The target is the Mos1 transposase HTH domain-containing protein from Strongyloidea.

Target sequence: MMSQRDFRTMMLYEFKLNHSAAEAARNLDLAFGSESPFERTTRCWFAKFASGDFDLEKKPVAVEGYR

Starting nanobody, numbered sequentially along the chain: QVQLVESGGGLVQPGGRLRLSCAASGFTFANADMQWYRQSPGTERELVAAIDSGDGGTDYGDSVKGRFTISRDNAKTTVYLEMNSLKPEDTATYYCSAWDYYGYYWGRGTQVTVSS

Here is the predicted structure of the unmutated complex.
């Protein structure tokens, strides 16, 4: 099983490629299947990256409107 | 060194209830996502329940929704599984797992047997 650091690094890579959160979640699911983060998790990380915060160790705040 | 120690398993009649505990140490518990998995002989491990470290969001396997509840206590570094309306098909070894920034960790499991 890959660490959360590994997945967060890949999410940042997807963000830097100008992929959407939905596209990144699909790519991770294709590559890792059931091991991959949920789309909600990827959306929260993308919101954090969009704010200019690239600290991979601190979790983002929850994205409003989704549970 | 990471330790996850499950307890609370046992033999129970159908329709009964059990509460599993998983005492955790050796990592920053508040930063880890916690899960319960189960496995019967000859089958693959399956996700039973998960609880996020951030917003505390939960997810459940379809066969246990409405019957099982995962919760966590960060002060006690412990995760729980409340199991109600137990069925013979819930018979399995139940494993606690943790998933944090650095890795993925597993407990040794506790046996739950639902039988008349």
């Amino acid at each position: 099983m890959m660490s959360q650091r590994d997945f967060r690094t890949m999410m940042l890579y997807e963000f830097k490629l100008n992929h959407s959160a939905a596209e990144a979640a699909r790519n991770l699911d294709l590559a890792f299947g059931s091991e991959s983060p949920f789309e909600r998790t990827t959306r929260c990380w993308f919101a954090k990256f969009a704010s200019g915060d690239f600290d991979l160790e601190k979790k983002p705040v929850a994205v409003e409107g989704y549970r | 060194q990471v330790q996850l120690v499950e307890s609370g398993g046992g033999l129970v009649q159908p329709g009964g209830r059990l509460r599993l505990s998983c005492a955790a140490s050796g990592f920053t518990f508040a930063n880890a996502d916690m899960q319960w998995y189960r496995q019967s002989p000859g089958t693959e491990r399956e996700l039973v329940a998960a609880i996020d470290s951030g917003d505390g969001g939960t997810d459940y396997g379809d066969s246990v929704k409405g019957r099982f509840t995962i919760s966590r206590d960060n002060a006690k570094t412990t995760v729980y599984l409340e199991m109600n309306s137990l069925k013979p098909e819930d018979t399995a070894t139940y494993y606690c797992s943790a998933w944090d920034y650095y890795g993925y960790y597993w407990g040794r499991g506790t046996q739950v047997t639902v039988s008349s």

Every structure and effect on binding described here is a computer prediction, not a measurement.

## Round 1: Y102R

Problem: Is the nanobody a better binder with Y102R in CDR3?

Solution: No, it is predicted to be poorer. The binder's Tyr102 hydrogen-bonds to the target's Glu57, and with arginine there, no reliable binding arrangement emerges. Arginine could in principle pair with glutamate, but the target's nearby Arg5 may repel it. The starting design remains the running best.

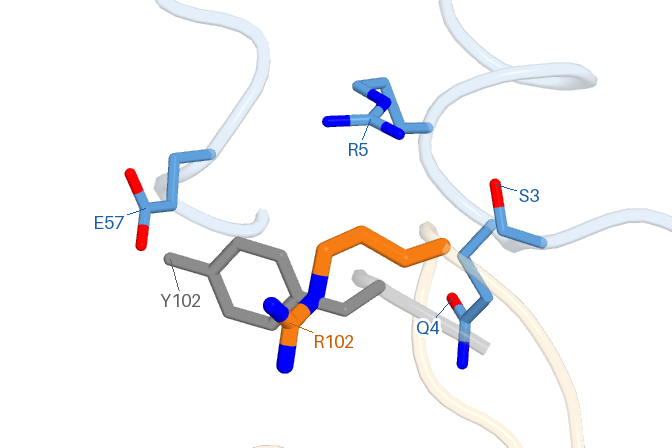
Y102R laid onto the earlier design's pose near target Ser3, Arg5 and Glu57, with the old side chain gray, the new one orange and target residues blue. Dashes in these pictures mark polar contacts in a single prediction; the text follows the consensus of the predictions, so the two can differ.

## Round 2: Y104R

Problem: Is Y104R, also in CDR3, expected to increase affinity?

Solution: Yes, an increase is expected. Arg104 rests against the target's Met1, as tyrosine did, and adds a hydrogen bond to the backbone of target Glu35, a reach that plausibly suits a long, flexible donor. In CDR2, Ala50 and Asp59 now meet the target's Phe38, and Asp59 forms a salt bridge with target Arg40. Y104R is carried forward.

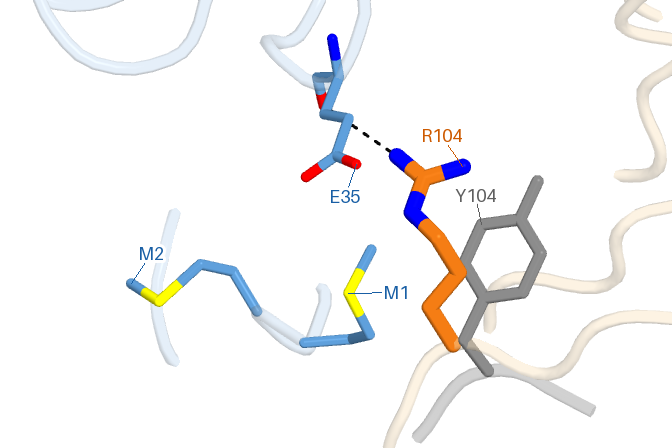
Y104R beside target Met1, Met2 and Glu35.

## Round 3: Y102R alongside Arg104

Problem: What does Y102R do to binding in this new background?

Solution: It weakens predicted binding and is dropped. Here the binder's Tyr102 only grazes the target's Ser3 and Glu57, yet arginine again leaves the nanobody's placement uncertain. With so little contact to lose, the trouble probably lies in arginine's own charge or shape.

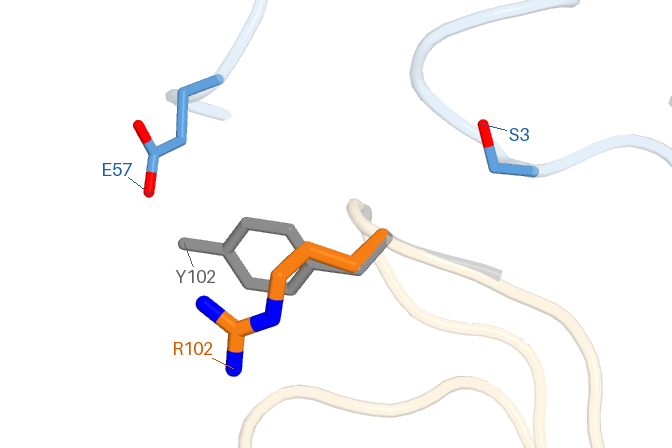
Y102R with target Ser3 and Glu57.

## Round 4: S53L and Y101I

Problem: Does the variant with S53L and Y101I outperform the running best?

Solution: No, it is predicted to underperform badly. In CDR2, Ser53 hydrogen-bonds to the target's Lys59. In CDR3, Tyr101 lies against target Arg5, Leu56 and Glu57, while its backbone bonds to Ser3 and Arg5. The variant has no convincing docked position. Losing the serine hydroxyl or the flat tyrosine ring could each be responsible, and neither substitution is kept.

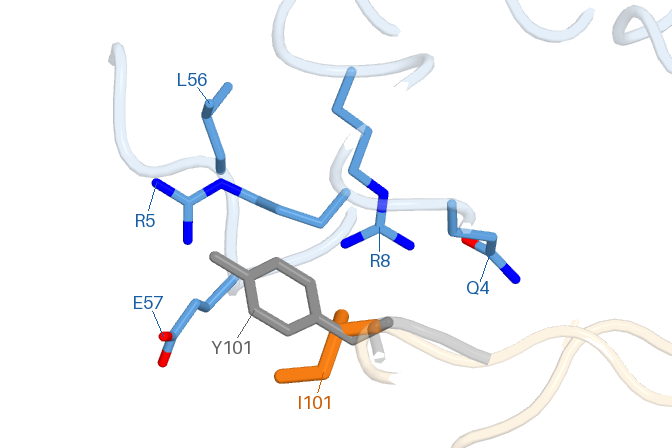
Y101I among target Arg5, Arg8, Leu56 and Glu57.

## Round 5: Y101G

Problem: How does predicted affinity change with Y101G alone?

Solution: Predicted affinity falls sharply, so Tyr101 stays. Glycine could still make the backbone hydrogen bonds, but it has nothing to lay against the target's Arg5, Leu56 and Glu57, and the complex becomes poorly defined. The ring probably provides essential packing, and glycine may also loosen CDR3.

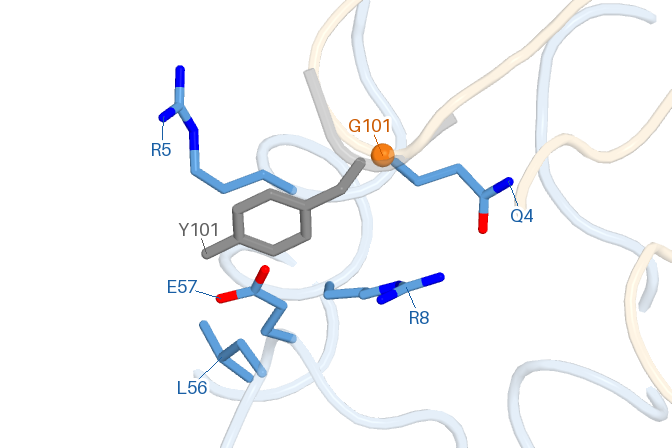
Y101G overlaid on the earlier design's pose, with target Arg5, Leu56 and Glu57.

## Round 6: W99S

Problem: Is the W99S version a better binder than the running best?

Solution: No, it is modelled as a poorer one. Trp99 in CDR3 nestles against the target's Ser3, Gln4, Phe7 and Pro37 and hydrogen-bonds to the backbone of Met2. Serine retains only the bond from its own backbone to Gln4. It seems too small to cover this partly hydrophobic patch, and Trp99 is retained.

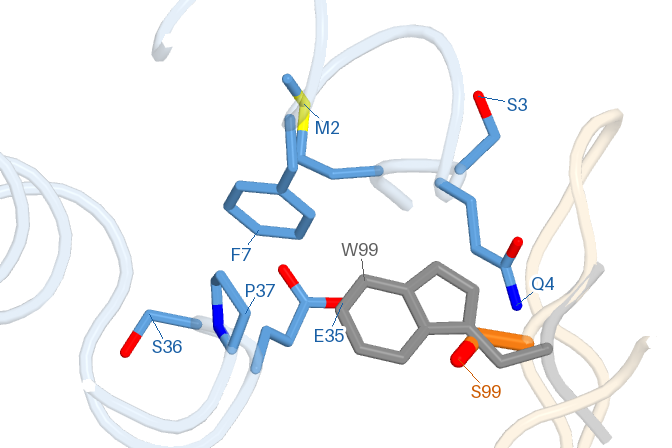
W99S amid target Met2, Ser3, Gln4, Phe7 and Pro37.

## Round 7: D100T and Y101W

Problem: Should we expect D100T and Y101W together to raise affinity?

Solution: Yes, a rise is predicted, and both CDR3 substitutions join the running best. Thr100 keeps the backbone hydrogen bond that aspartate made to the target's Gln4. Trp101 preserves tyrosine's contacts and also reaches target Arg8, plausibly because its broader ring offers more surface for arginine to lie against.

Elsewhere, framework Leu47 meets the target's Pro37, while the binder's Ser53 loses its bond to target Lys59. This round alone cannot divide the credit between the substitutions.

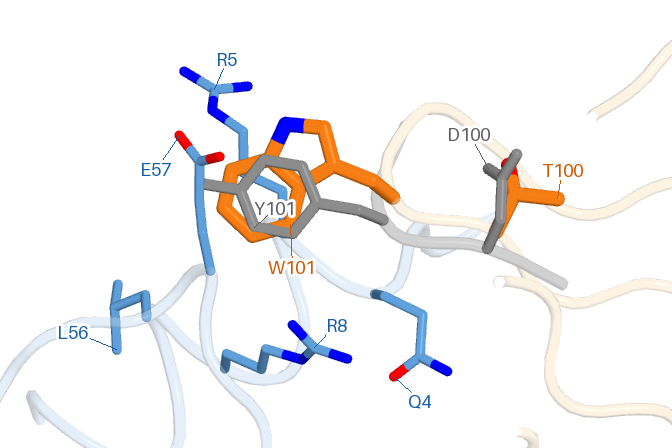
D100T and Y101W with target Gln4, Arg5, Arg8, Leu56 and Glu57.

## Round 8: T58I and W101G

Problem: What happens to binding with T58I and W101G?

Solution: Predicted binding weakens greatly, and the pair is discarded. Thr58 in CDR2 has no lasting contact with the target, whereas Trp101 spans target Arg5, Arg8, Leu56 and Glu57. The variant cannot be placed with confidence. Round 5 makes the missing ring the likely cause, though T58I may contribute.

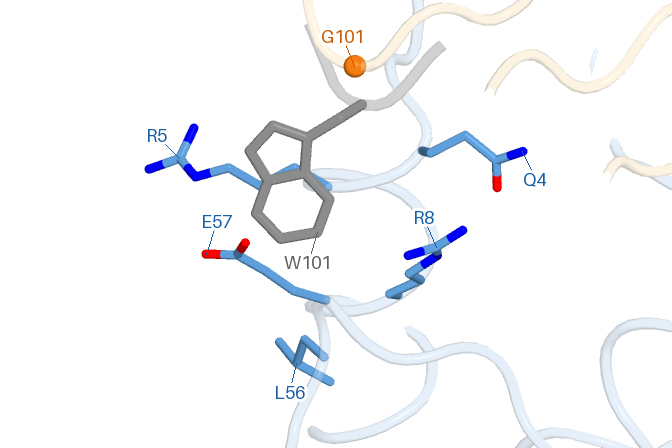
W101G superimposed on the earlier design's pose, near target Arg5, Arg8, Leu56 and Glu57.

## Round 9: D52E

Problem: Is it fair to say that D52E outperforms the running best?

Solution: No, it underperforms in the prediction. Asp52 in CDR2 forms a salt bridge with the target's Lys59, while the longer glutamate pairs with Arg40 instead. The binder's Ser53 regains its bond to Lys59, but Leu47 and Trp101 lose touch with target Pro37 and Arg8, respectively. The same charge on a longer arm appears to shift the interface, and Asp52 stays.

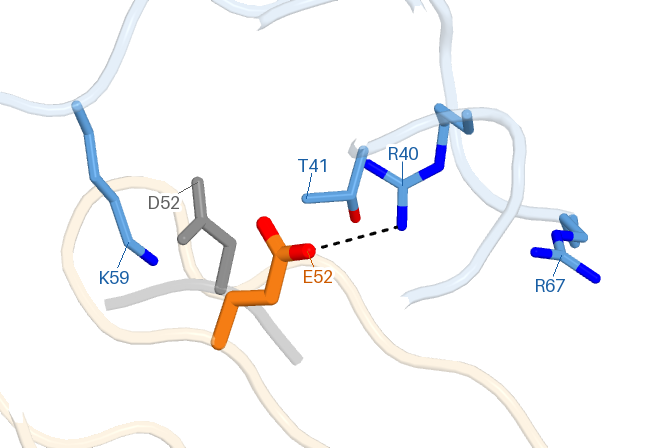
D52E with target Arg40, Thr41, Lys59 and Arg67.

## Round 10: D52Y and G103F

Problem: Which way does predicted affinity move with D52Y and G103F?

Solution: Predicted affinity drops steeply, and neither is adopted. Tyrosine removes the charge that Asp52 offers the target's Lys59. Phenylalanine adds bulk in CDR3, where Gly103 just brushes target Ser3. Either could disrupt the fit, but without a dependable structure for the variant, the cause stays open.

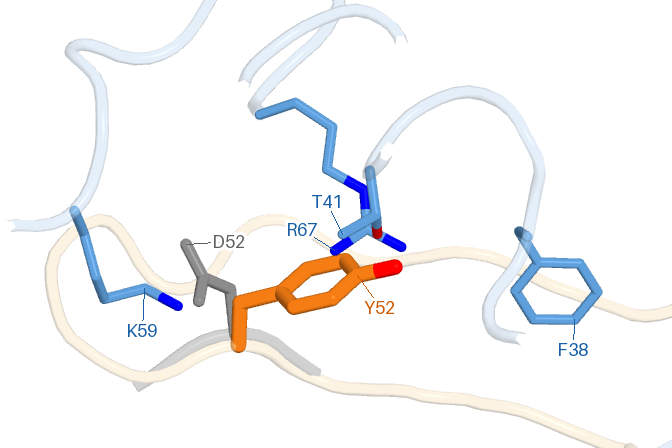
D52Y laid over the earlier design's pose, with target Phe38, Thr41, Lys59 and Arg67.

## Round 11: T100V and W101F

Problem: Do T100V and W101F make a better binder than the running best?

Solution: No, the predicted binder is much poorer, and both are set aside. No trustworthy complex emerges, although the changes look conservative. Thr100 bonds to the target's Gln4 through its backbone, which valine could also do. Phenylalanine is smaller than Trp101 and lacks the polar group of tryptophan or tyrosine, which may matter beside the target's charged Arg5, Arg8 and Glu57. The two effects cannot be separated here.

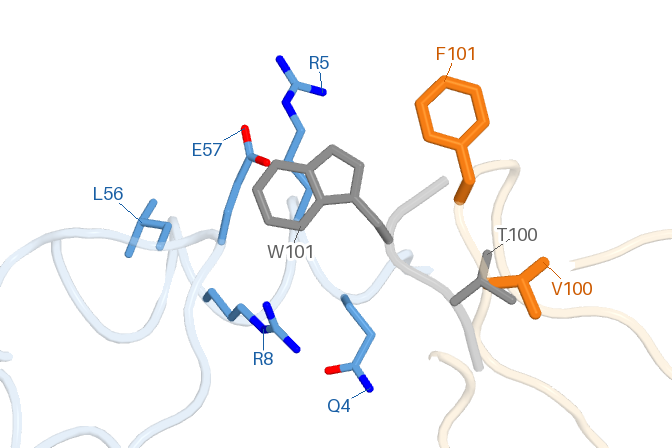
T100V and W101F overlaid on the earlier design's pose, by target Gln4, Arg5, Arg8 and Glu57.

## Round 12: W101Y

Problem: Is W101Y expected to increase affinity with Thr100 left in place?

Solution: No, a decrease is expected. Tyrosine keeps the backbone bonds and most of the packing but no longer reaches the target's Arg8. Framework Tyr37 and Arg45 lose their hydrogen bonds to target Ser34, and Leu47 leaves target Pro37, although the binder's Ser53 bonds to target Lys59 again. This single substitution isolates a benefit from Trp101, which stays. Its larger ring may help seat the whole nanobody.

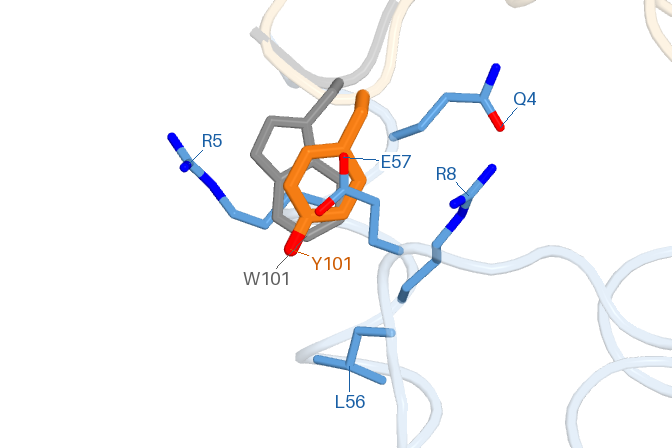
W101Y next to target Arg5, Arg8, Leu56 and Glu57.

## Round 13: T58Y and Y102S

Problem: What do T58Y and Y102S do to binding?

Solution: They strengthen predicted binding, and both are carried forward. Where Thr58 in CDR2 had no stable partner, Tyr58 hydrogen-bonds through its backbone to the target's Arg40. Ser102 only skims target Ser3, as tyrosine did, and the binder's Trp99 gives up its backbone bond to target Gln4. The new bond does not use the tyrosine ring, so the gain may reflect a change in how the loops sit, caused by either substitution or both.

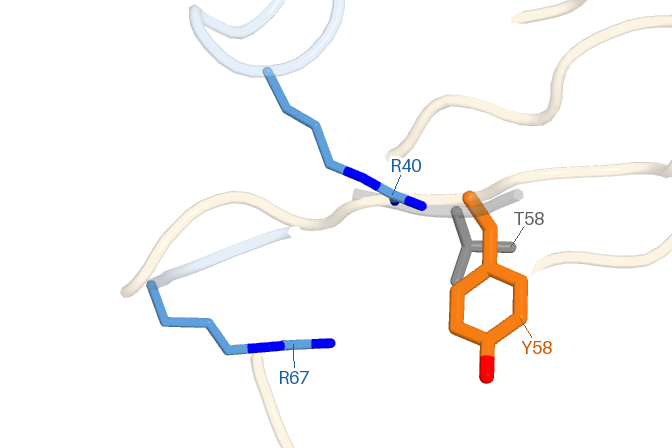
T58Y near target Arg40 and Arg67.

## Round 14: D33M and D59G

Problem: Does combining D33M with D59G beat the running best?

Solution: No, the variant is predicted to fall far behind and is not kept. Asp33 in CDR1 hydrogen-bonds to the target's Gln4 and forms a salt bridge with Lys59, while Asp59 in CDR2 leans on target Phe38. Methionine lacks the charge and glycine the packing surface, so either loss could explain why the variant finds no clear position on the target.

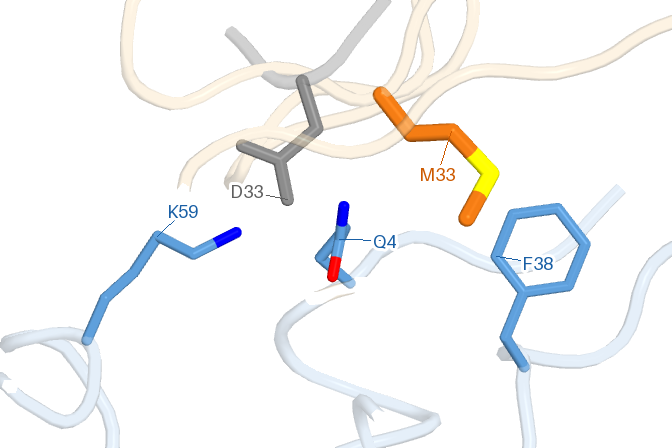
D33M with target Gln4, Phe38 and Lys59.

## Round 15: D33Y and A50G

Problem: How does predicted affinity respond to D33Y and A50G?

Solution: Predicted affinity falls a long way, leaving the running best unchanged. Tyr33 trades aspartate's bonds to the target's Gln4 and Lys59 for glancing contact with Gln4 and Phe38. Gly50 lacks the methyl group that Ala50 sets against target Phe38. The binder's Ser53 recovers its bond to Lys59, evidently without compensating. Together with round 14, this suggests that Asp33 matters, though neither round changes it alone.

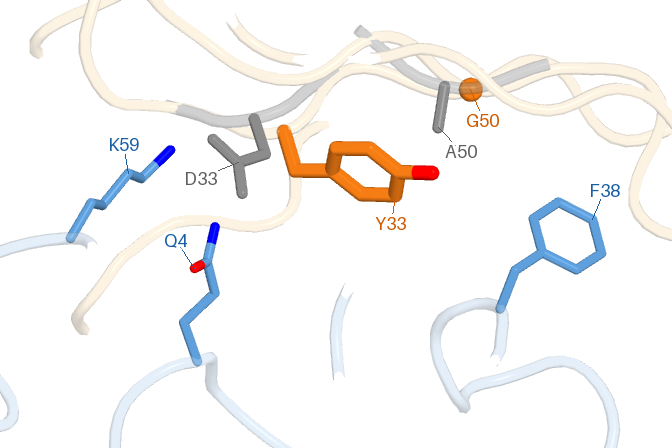
D33Y and A50G beside target Gln4, Phe38 and Lys59.

## Round 16: T100D and W101Y

Problem: Is the binder better with T100D and W101Y, which restore the starting residues?

Solution: No, it is predicted to be far poorer, so Thr100 and Trp101 remain. The backbone bonds at both positions survive, but Tyr101 falls short of the target's Arg8. The binder's Leu47 and Trp99 also lose their packing against target Pro37 and Met2, respectively. The drop exceeds that in round 12, hinting that threonine helps too, although the background differs and its own contacts do not explain why.

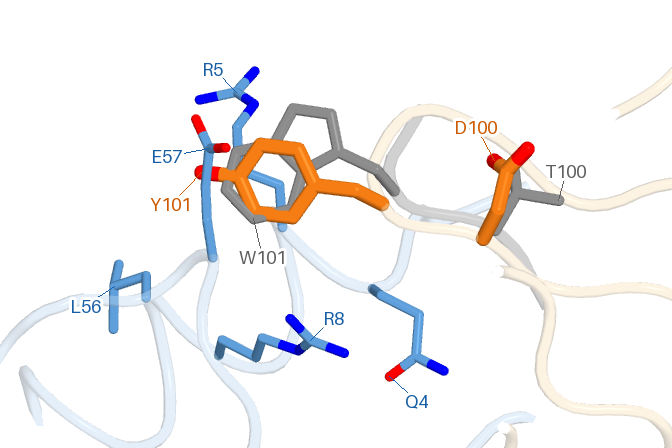
T100D and W101Y with target Gln4, Arg5, Arg8, Leu56 and Glu57.

## What the predictions favor

The best design overall comes from round 13 and carries T58Y, D100T, Y101W, Y102S and Y104R. It is predicted to bind far better than the starting nanobody, with moderate confidence in the modelled interface.

Final sequence: QVQLVESGGGLVQPGGRLRLSCAASGFTFANADMQWYRQSPGTERELVAAIDSGDGGYDYGDSVKGRFTISRDNAKTTVYLEMNSLKPEDTATYYCSAWTWSGRYWGRGTQVTVSS

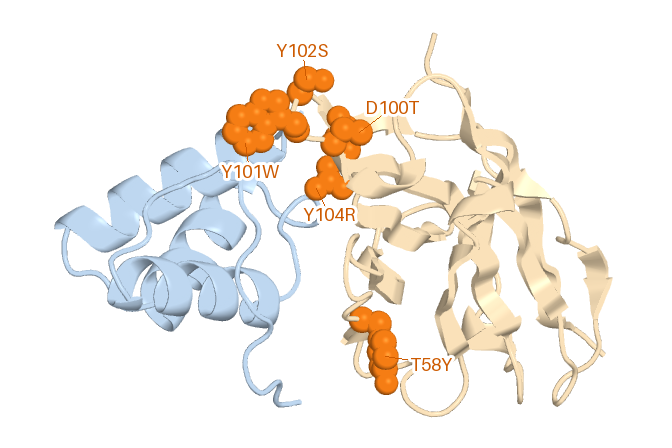
The whole final complex, with the target pale blue, the binder pale orange and side chains that differ from the start as orange spheres.

The predictions favor a CDR3 that hydrogen-bonds along the target's N-terminal segment through the backbone of positions 100 and 101, supported by large rings. Trp99 covers target Met2, Ser3, Gln4, Phe7 and Pro37, while Trp101 covers Arg5, Arg8, Leu56 and Glu57. Arginine at 104 adds a long donor that reaches the backbone of target Glu35. Thr100, Tyr58 and Ser102 belong to favored pairs, but their individual worth is unresolved.

Outside CDR3, short acidic side chains appear to suit the area around the target's Lys59. The binder's Asp33 pairs with it, and aspartate beats glutamate at 52, although that salt bridge is not evident in the final interface. The binder's Leu47, Ala50 and Asp59 gather around target Phe38, and framework Tyr37 and Arg45 hold target Ser34.

The predictions argue against arginine at 102, serine in place of Trp99 and anything tried that is smaller than tryptophan at 101, especially glycine. With less certainty, because the evidence comes from paired substitutions, they also discourage removing the charge at 33 or 52, or trimming the side chains that meet the target's Phe38.